The target is a DUF3907 family protein from Bacillaceae.

Target sequence: MENTRLKSELKRVVVFLEDVVDKITNYLNDTTITSLENEIAGDKDYFLKLLKSIRKLVVFCEEALDACITILRNQPFKEDVANQLLFKVYQQCIERYFHPKNDVWYEDSRSAYSSTKAIVFRKTPPPSLADLITAFEDDFQVVREALDKGVQPQF

Starting minibinder sequence: QKNRFKYLRKLYRRIKKLLFKNFKGFNTEFFFFFTEFIFNGDSSDDDLFSILPFLNGKLIILLFFYQKVLKILFDEDDDDFFEFLR

Computed backbone of the complex, before any changes:
Amino acid sequence: MENTRLKSELKRVVVFLEDVVDKITNYLNDTTITSLENEIAGDKDYFLKLLKSIRKLVVFCEEALDACITILRNQPFKEDVANQLLFKVYQQCIERYFHPKNDVWYEDSRSAYSSTKAIVFRKTPPPSLADLITAFEDDFQVVREALDKGVQPQF
Amino acid sequence: QKNRFKYLRKLYRRIKKLLFKNFKGFNTEFFFFFTEFIFNGDSSDDDLFSILPFLNGKLIILLFFYQKVLKILFDEDDDDFFEFLR
Repeated sequence: MENTRLKSELKRVVVFLEDVVDKITNYLNDTTITSLENEIAGDKDYFLKLLKSIRKLVVFCEEALDACITILRNQPFKEDVANQLLFKVYQQCIERYFHPKNDVWYEDSRSAYSSTKAIVFRKTPPPSLADLITAFEDDFQVVREALDKGVQPQF
Repeated sequence: QKNRFKYLRKLYRRIKKLLFKNFKGFNTEFFFFFTEFIFNGDSSDDDLFSILPFLNGKLIILLFFYQKVLKILFDEDDDDFFEFLR
């Protein structure tokens, strides 16, 4: 049943977004530009851009989370709205993670053929920040694959 | 060494709650799409003003604050937040 499948997909996205929002907000709550500069000598402007990109990502993920919860809570369940929201999660949360607009890291196109991490930082990042971002990669990839197959009926 | 993120996040979440409380036409889906319009293009404050004729004055003030708080949150070193509050 299409309605049951969409609800299941949306609930899976909620669990994913809850984890992302929780971990990134906890990181950002304890992190300043000063703390990053104390962690490792590096490019301050690059560290500022990294923080900017992560703050944008978490805002979009949290807004998407709120929307997913609202759609799941409201009756009747509106399949067209759910499909539009899942497409926006793909565009604004998933793609923003792999391809940040300020280009602070990029996705290595060869990662699909190896078990190595796809995220490649443009400059040396603080280890704590690199660990945070690369820790999410598998979860973001699983959701990307699920949304890529399920959001468009055409292959 | 003041961490602005925690304070600014609490603030924008509070503004969002006030918008939901005061305007039945605003919901979480609208904020998701609204955030998309504000921050996915090279949009300026003028893009926000393109939707203002459809909103009452109280909503316009709250949306302006919401937009400014989000822009400051995205850029930790931006002093616009303090100008905005004055």

Every structure and outcome here was computed by a prediction model, and no binding was measured.

The first candidate, F74V, made the modelled interaction much stronger. In the binder's fourth helix, Phe74 had rested against the target's Lys56 and Val59. Valine gave up Val59 but lay against Arg55 and Lys56, keeping a backbone hydrogen bond to Arg55. A compact nonpolar group may fit better beside the hydrocarbon stems of these basic residues. This candidate became the template, the design on which further changes were made.

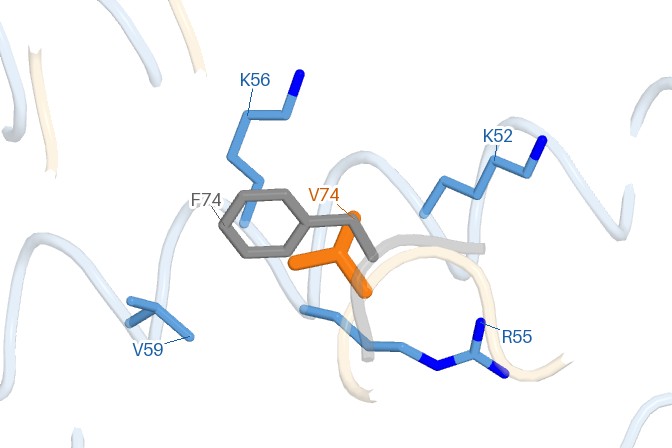
F74V with target Lys52, Arg55, Lys56 and Val59, showing the old side chain in gray, the new one in orange and target residues in blue. Only one of the repeated predictions is pictured each time, with dashes for its possible hydrogen bonds; some don't hold up in repeat predictions, and the text doesn't count them.

K16R+N40D was computed to be favorable. In the binder's first helix, Arg16 kept the lysine's salt bridges to target Glu63 and Asp66 and also packed against Glu63. In the second helix, Asp40 turned a hydrogen bond with target Arg96 into a salt bridge. Both changes complemented the local charge, though neither was tested alone. Both went into the template.

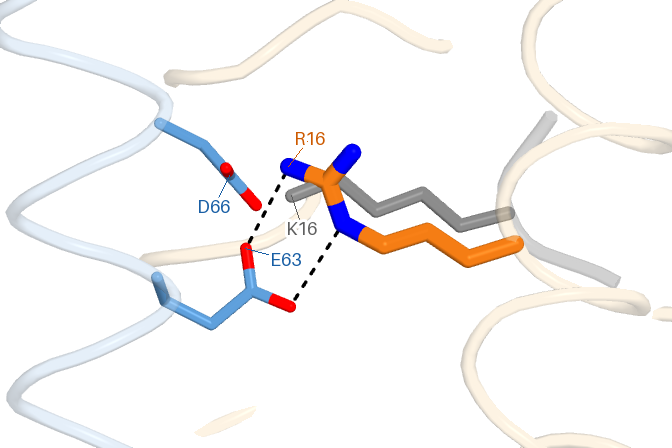
K16R beside target Glu63 and Asp66.

With E36Q+D40E, predicted affinity decreased. Binder Gln36 still hydrogen-bonded to target Gln92 but, being neutral, lost the salt bridge to Lys88. The longer Glu40 remained paired with target Arg96 and reached Lys101. The missing charge at position 36 was a plausible cause, although the two effects could not be separated. The template stayed as it was.

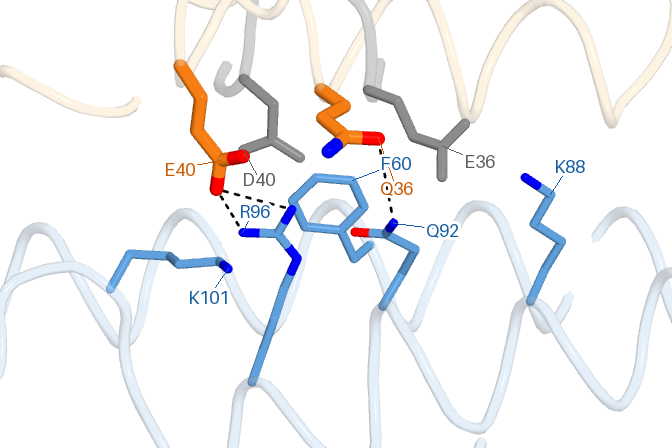
E36Q+D40E among target Phe60, Lys88, Gln92, Arg96 and Lys101.

F20Y was predicted to be harmful and was set aside. Neither ring at this position in the binder's first helix made lasting contact with the target. Binder Arg13 lost its salt bridges to target Glu63 and Asp66, so the added hydroxyl may have acted indirectly, but local contacts offered no explanation.

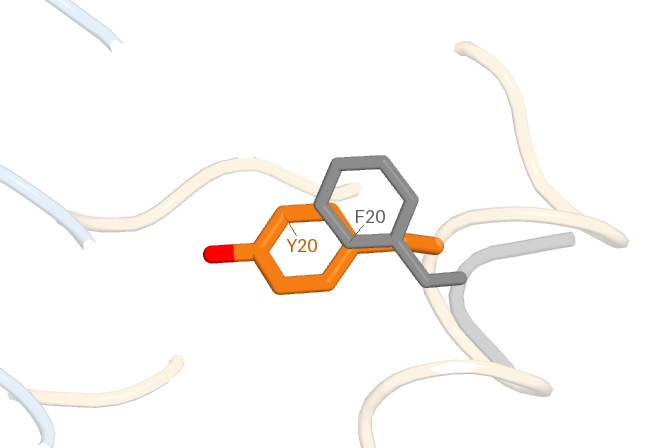
F20Y, with no target residue near enough to draw.

N3E left the binder less likely to bind, by the model. Asn3, in the binder's N-terminal loop, had hydrogen-bonded to the backbone of target Leu28, Asn29 and Thr31 and touched Thr32. Glutamate held none of these contacts. An amide can donate hydrogen bonds to backbone carbonyls while a carboxylate cannot, which probably accounted for the loss. Asn3 was retained.

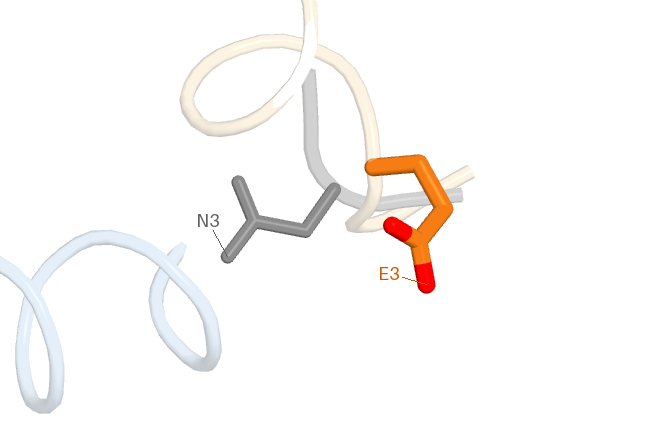
N3E, with the old binder laid onto the new pose and no target residue close enough to show.

For R16K+V74D, the modelled interaction got much weaker, and the template was kept. Binder Lys16 made the same contacts with target Glu63 and Asp66 as arginine had. Asp74 formed a salt bridge to target Lys56, but lost the packing on Lys52 and Arg55 and the backbone hydrogen bond to Arg55. This pointed toward position 74, without clearing the change at 16.

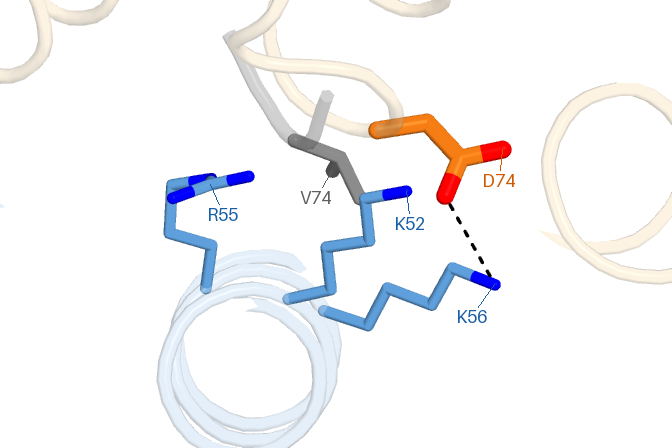
V74D next to target Lys52, Arg55 and Lys56.

L73I was computed to be strongly unfavorable. Leucine and isoleucine alike only grazed target Arg55 and Val59, so direct contacts did not explain the result. Isoleucine branches close to the backbone and suits a helix less well, which might have disturbed the binder's fourth helix. Leu73 remained.

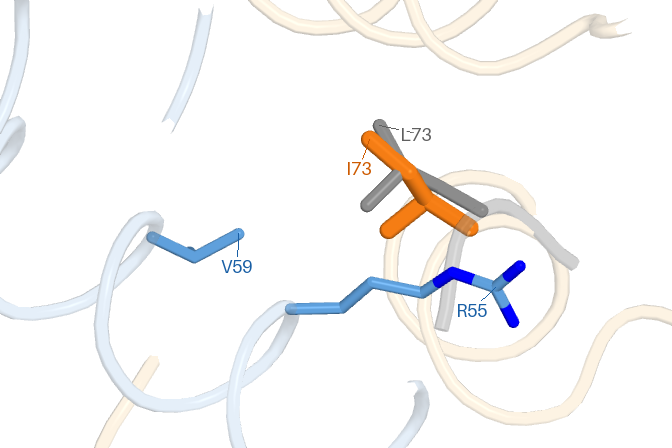
L73I near target Arg55 and Val59.

V74E sharply decreased predicted affinity and was discarded. Binder Glu74 kept the backbone hydrogen bond to target Arg55 and added a salt bridge to Lys56, yet no longer packed against Arg55. Elsewhere, binder Arg13 and Arg16 both lost their salt bridges to target Glu63. As with aspartate, an ion pair seemed a poor substitute for valine's nonpolar fit, despite the positive surroundings.

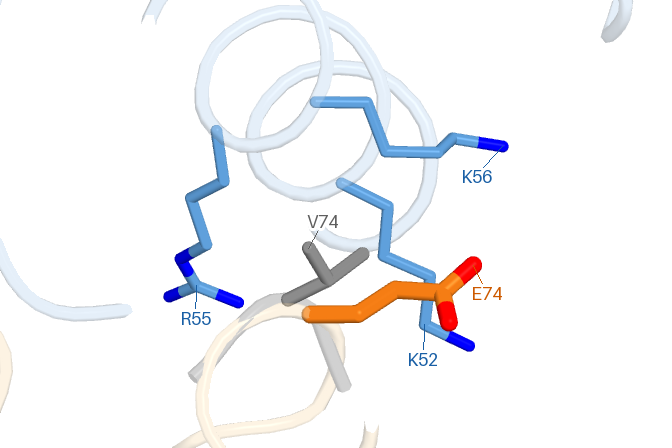
V74E with target Lys52, Arg55 and Lys56.

The candidate L70Y was far less likely to bind, by the model. Tyrosine in the binder's fourth helix touched target Val59 just as leucine had, but binder Phe5 came away from target Thr25 and Val58. The bulkier ring may have shifted how the binder sat on the target. The template kept Leu70.

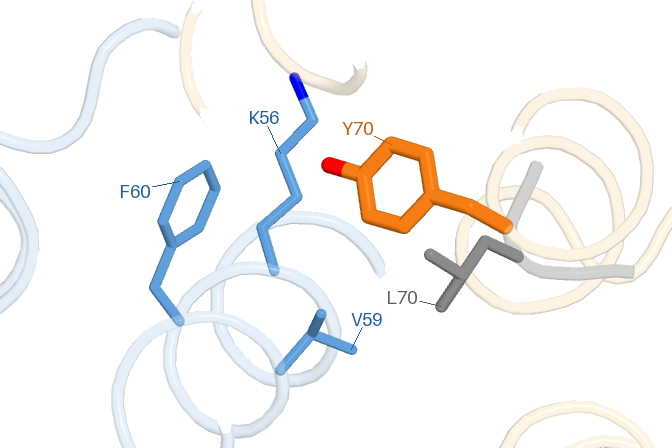
L70Y alongside target Lys56, Val59 and Phe60.

F33N+T35R, both in the binder's second helix, was predicted to be very harmful. Asn33 replaced the ring's packing against target Lys88 with a hydrogen bond. Arg35 stayed on target Phe60 and gained a salt bridge to Glu63, while binder Arg13 lost its own bridge to that glutamate. Crowding of positive charges or the lost ring could have been responsible. Neither change was kept.

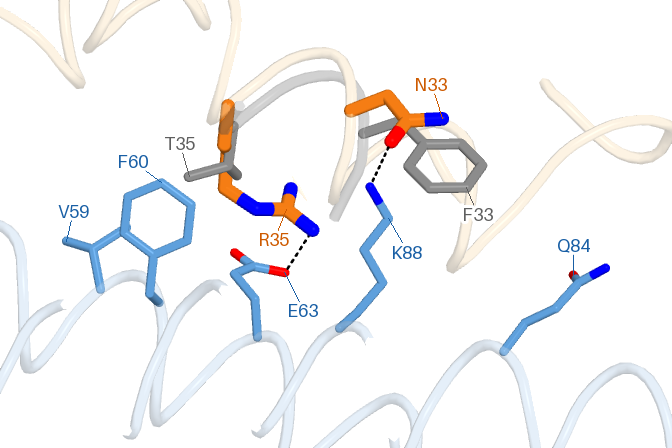
T35R and F33N with target Val59, Phe60, Glu63, Gln84 and Lys88.

K6L+Y12I, in the binder's first helix, greatly weakened the modelled interaction and was dropped. Lys6 had lain against target Asn29, which leucine only brushed. Tyr12 had been in marginal contact with target Val59, Glu62 and Glu63, and isoleucine made no persistent contact. Binder Asn3 also lost its hydrogen bonds to the target backbone, suggesting that this end had loosened, though either change might have caused it.

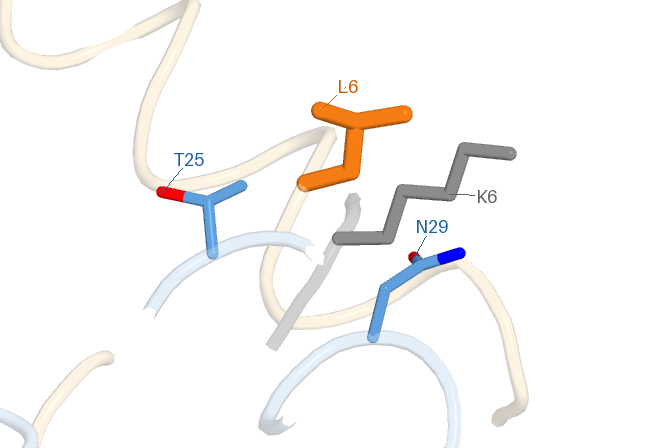
K6L near target Thr25 and Asn29.

Predicted affinity increased with E29L+E76H. Glu29, in the binder's second helix, had lacked a steady partner in the template, whereas leucine settled against target Val81, Gln84 and Leu85, a largely nonpolar patch. In the loop after the fourth helix, His76 exchanged a salt bridge with target Arg55 for hydrogen bonds, including a backbone one, and still packed against it. The new hydrophobic contact was an appealing explanation, but its share was unknown. The pair was carried into the template.

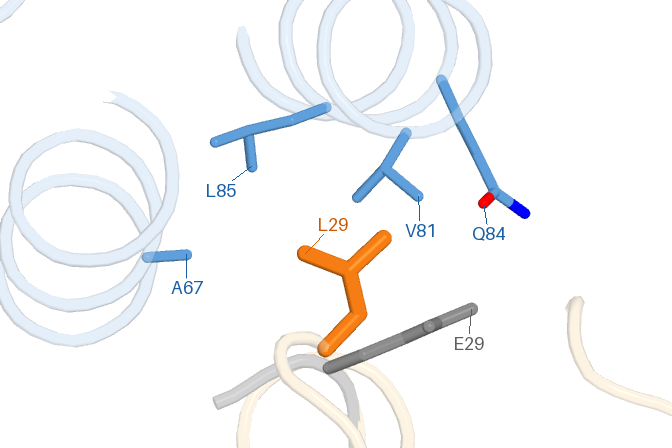
E29L among target Ala67, Val81, Gln84 and Leu85.

F20Y+F33D was predicted to be harmless, though no improvement, and was not adopted. Binder Tyr20 again stayed clear of the target. Asp33 traded packing on target Gln84 and Lys88 for a salt bridge to Lys88. Position 33 therefore did not seem to require a ring. Since F20Y alone had been computed to be unfavorable on an earlier template, opposing effects may have cancelled.

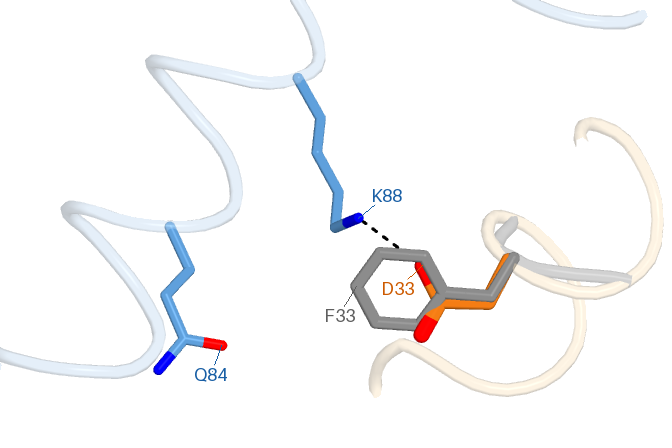
F33D beside target Gln84 and Lys88.

E36F+L70Q made binding much less likely, by the model. Binder Phe36 lay against target Phe60 and Gln92, but forfeited the salt bridge to Lys88 and the hydrogen bond to Gln92. Binder Gln70 still touched target Val59, placing a polar amide against a nonpolar side chain. Both were plausible liabilities, consistent with the earlier candidates at these positions, and the template was unchanged.

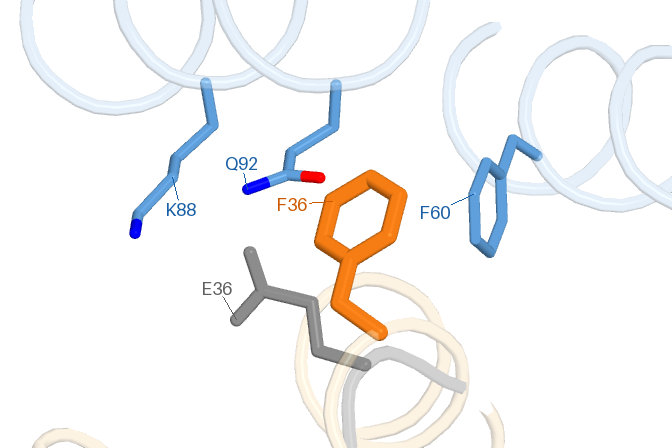
E36F with target Phe60, Lys88 and Gln92.

D40Y+D77E left predicted affinity about the same. Binder Tyr40 gave up the salt bridge to target Arg96 and instead packed against Phe60 and Lys101. In the binder's loop, Glu77 preserved the contact with target Leu48 and the salt bridge to Lys52, adding packing on that lysine. New packing may have offset the lost ion pair. The template kept both aspartates.

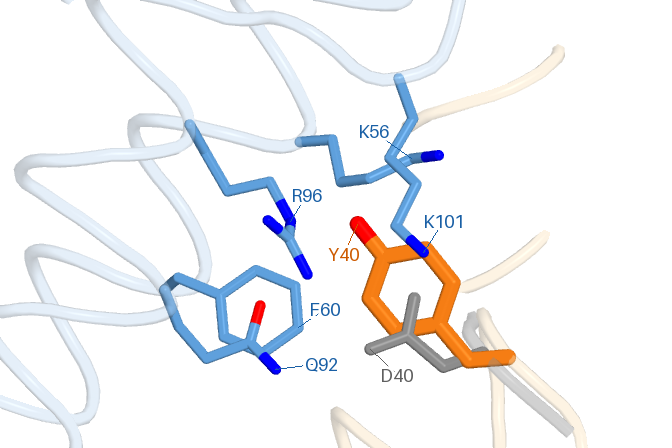
D40Y amid target Lys56, Phe60, Gln92, Arg96 and Lys101.

G41E was computed to be unfavorable and was left out. Neither residue at this position, in the loop after the binder's second helix, engaged the target consistently, but nearby binder Ser44 lost its hydrogen bond to target Lys88. Glycine may have allowed a backbone shape that glutamate adopts less easily.

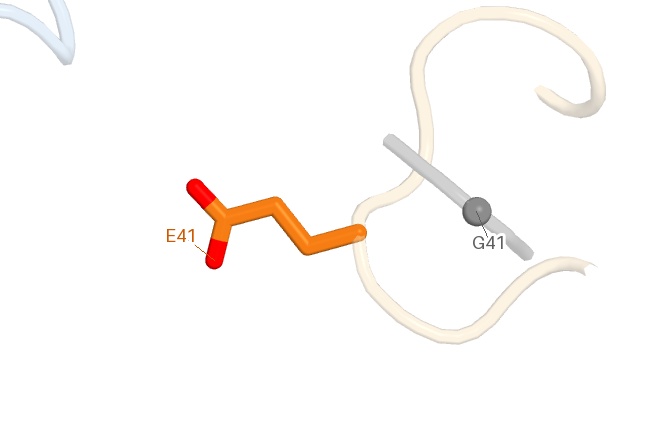
G41E, with no target residue within drawing range.

The best design overall was the template carrying K16R+E29L+N40D+F74V+E76H. Its modelled interaction was much stronger than that of the starting binder, and its interface was predicted with confidence.

Final sequence: QKNRFKYLRKLYRRIRKLLFKNFKGFNTLFFFFFTEFIFDGDSSDDDLFSILPFLNGKLIILLFFYQKVLKILVDHDDDDFFEFLR

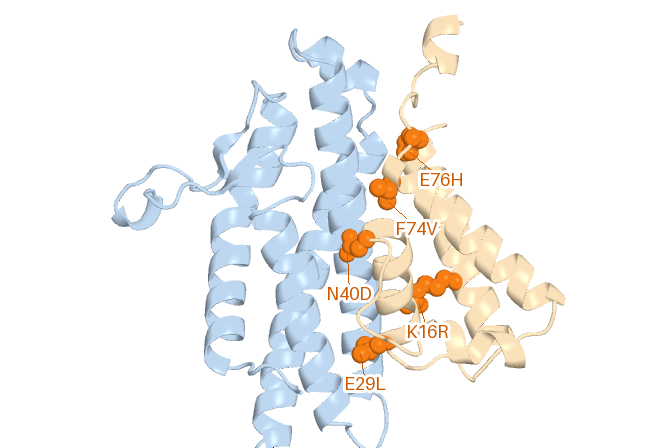
The whole final complex, with the target in pale blue, the binder in pale orange and the side chains that differ from the start as orange spheres.

Against this target, the predictions favored a binder that matched charge in some areas and supplied well-sized nonpolar groups in others. Binder Arg9, Arg13 and Arg16 met the acidic stretch of target Glu62, Glu63 and Asp66, while binder Glu36, Asp40 and Asp77 paired with target Lys88, Arg96 and Lys52, respectively. Binder Asn3 offered an amide to the target backbone around Leu28 to Thr31, with Phe5 and Lys6 packed nearby.

The favored nonpolar contacts were binder Leu29 on target Val81 and Leu85, binder Phe32 and Phe39 around target Phe60, and binder Leu70 on target Val59. Beside target Arg55, the predictions preferred a compact valine at binder position 74, and the best design had a hydrogen-bonding histidine at 76. Positions 33 and 40 appeared more tolerant, although only paired changes tested them.

The predictions argued against an acid at binder positions 3 or 74, a bulky ring at 70 and, less certainly, a polar side chain at 70 or loss of the charge at 36. They also favored keeping binder Leu73 and Gly41, although these hardly met the target. An extra salt bridge was not enough to raise predicted affinity when existing packing was lost.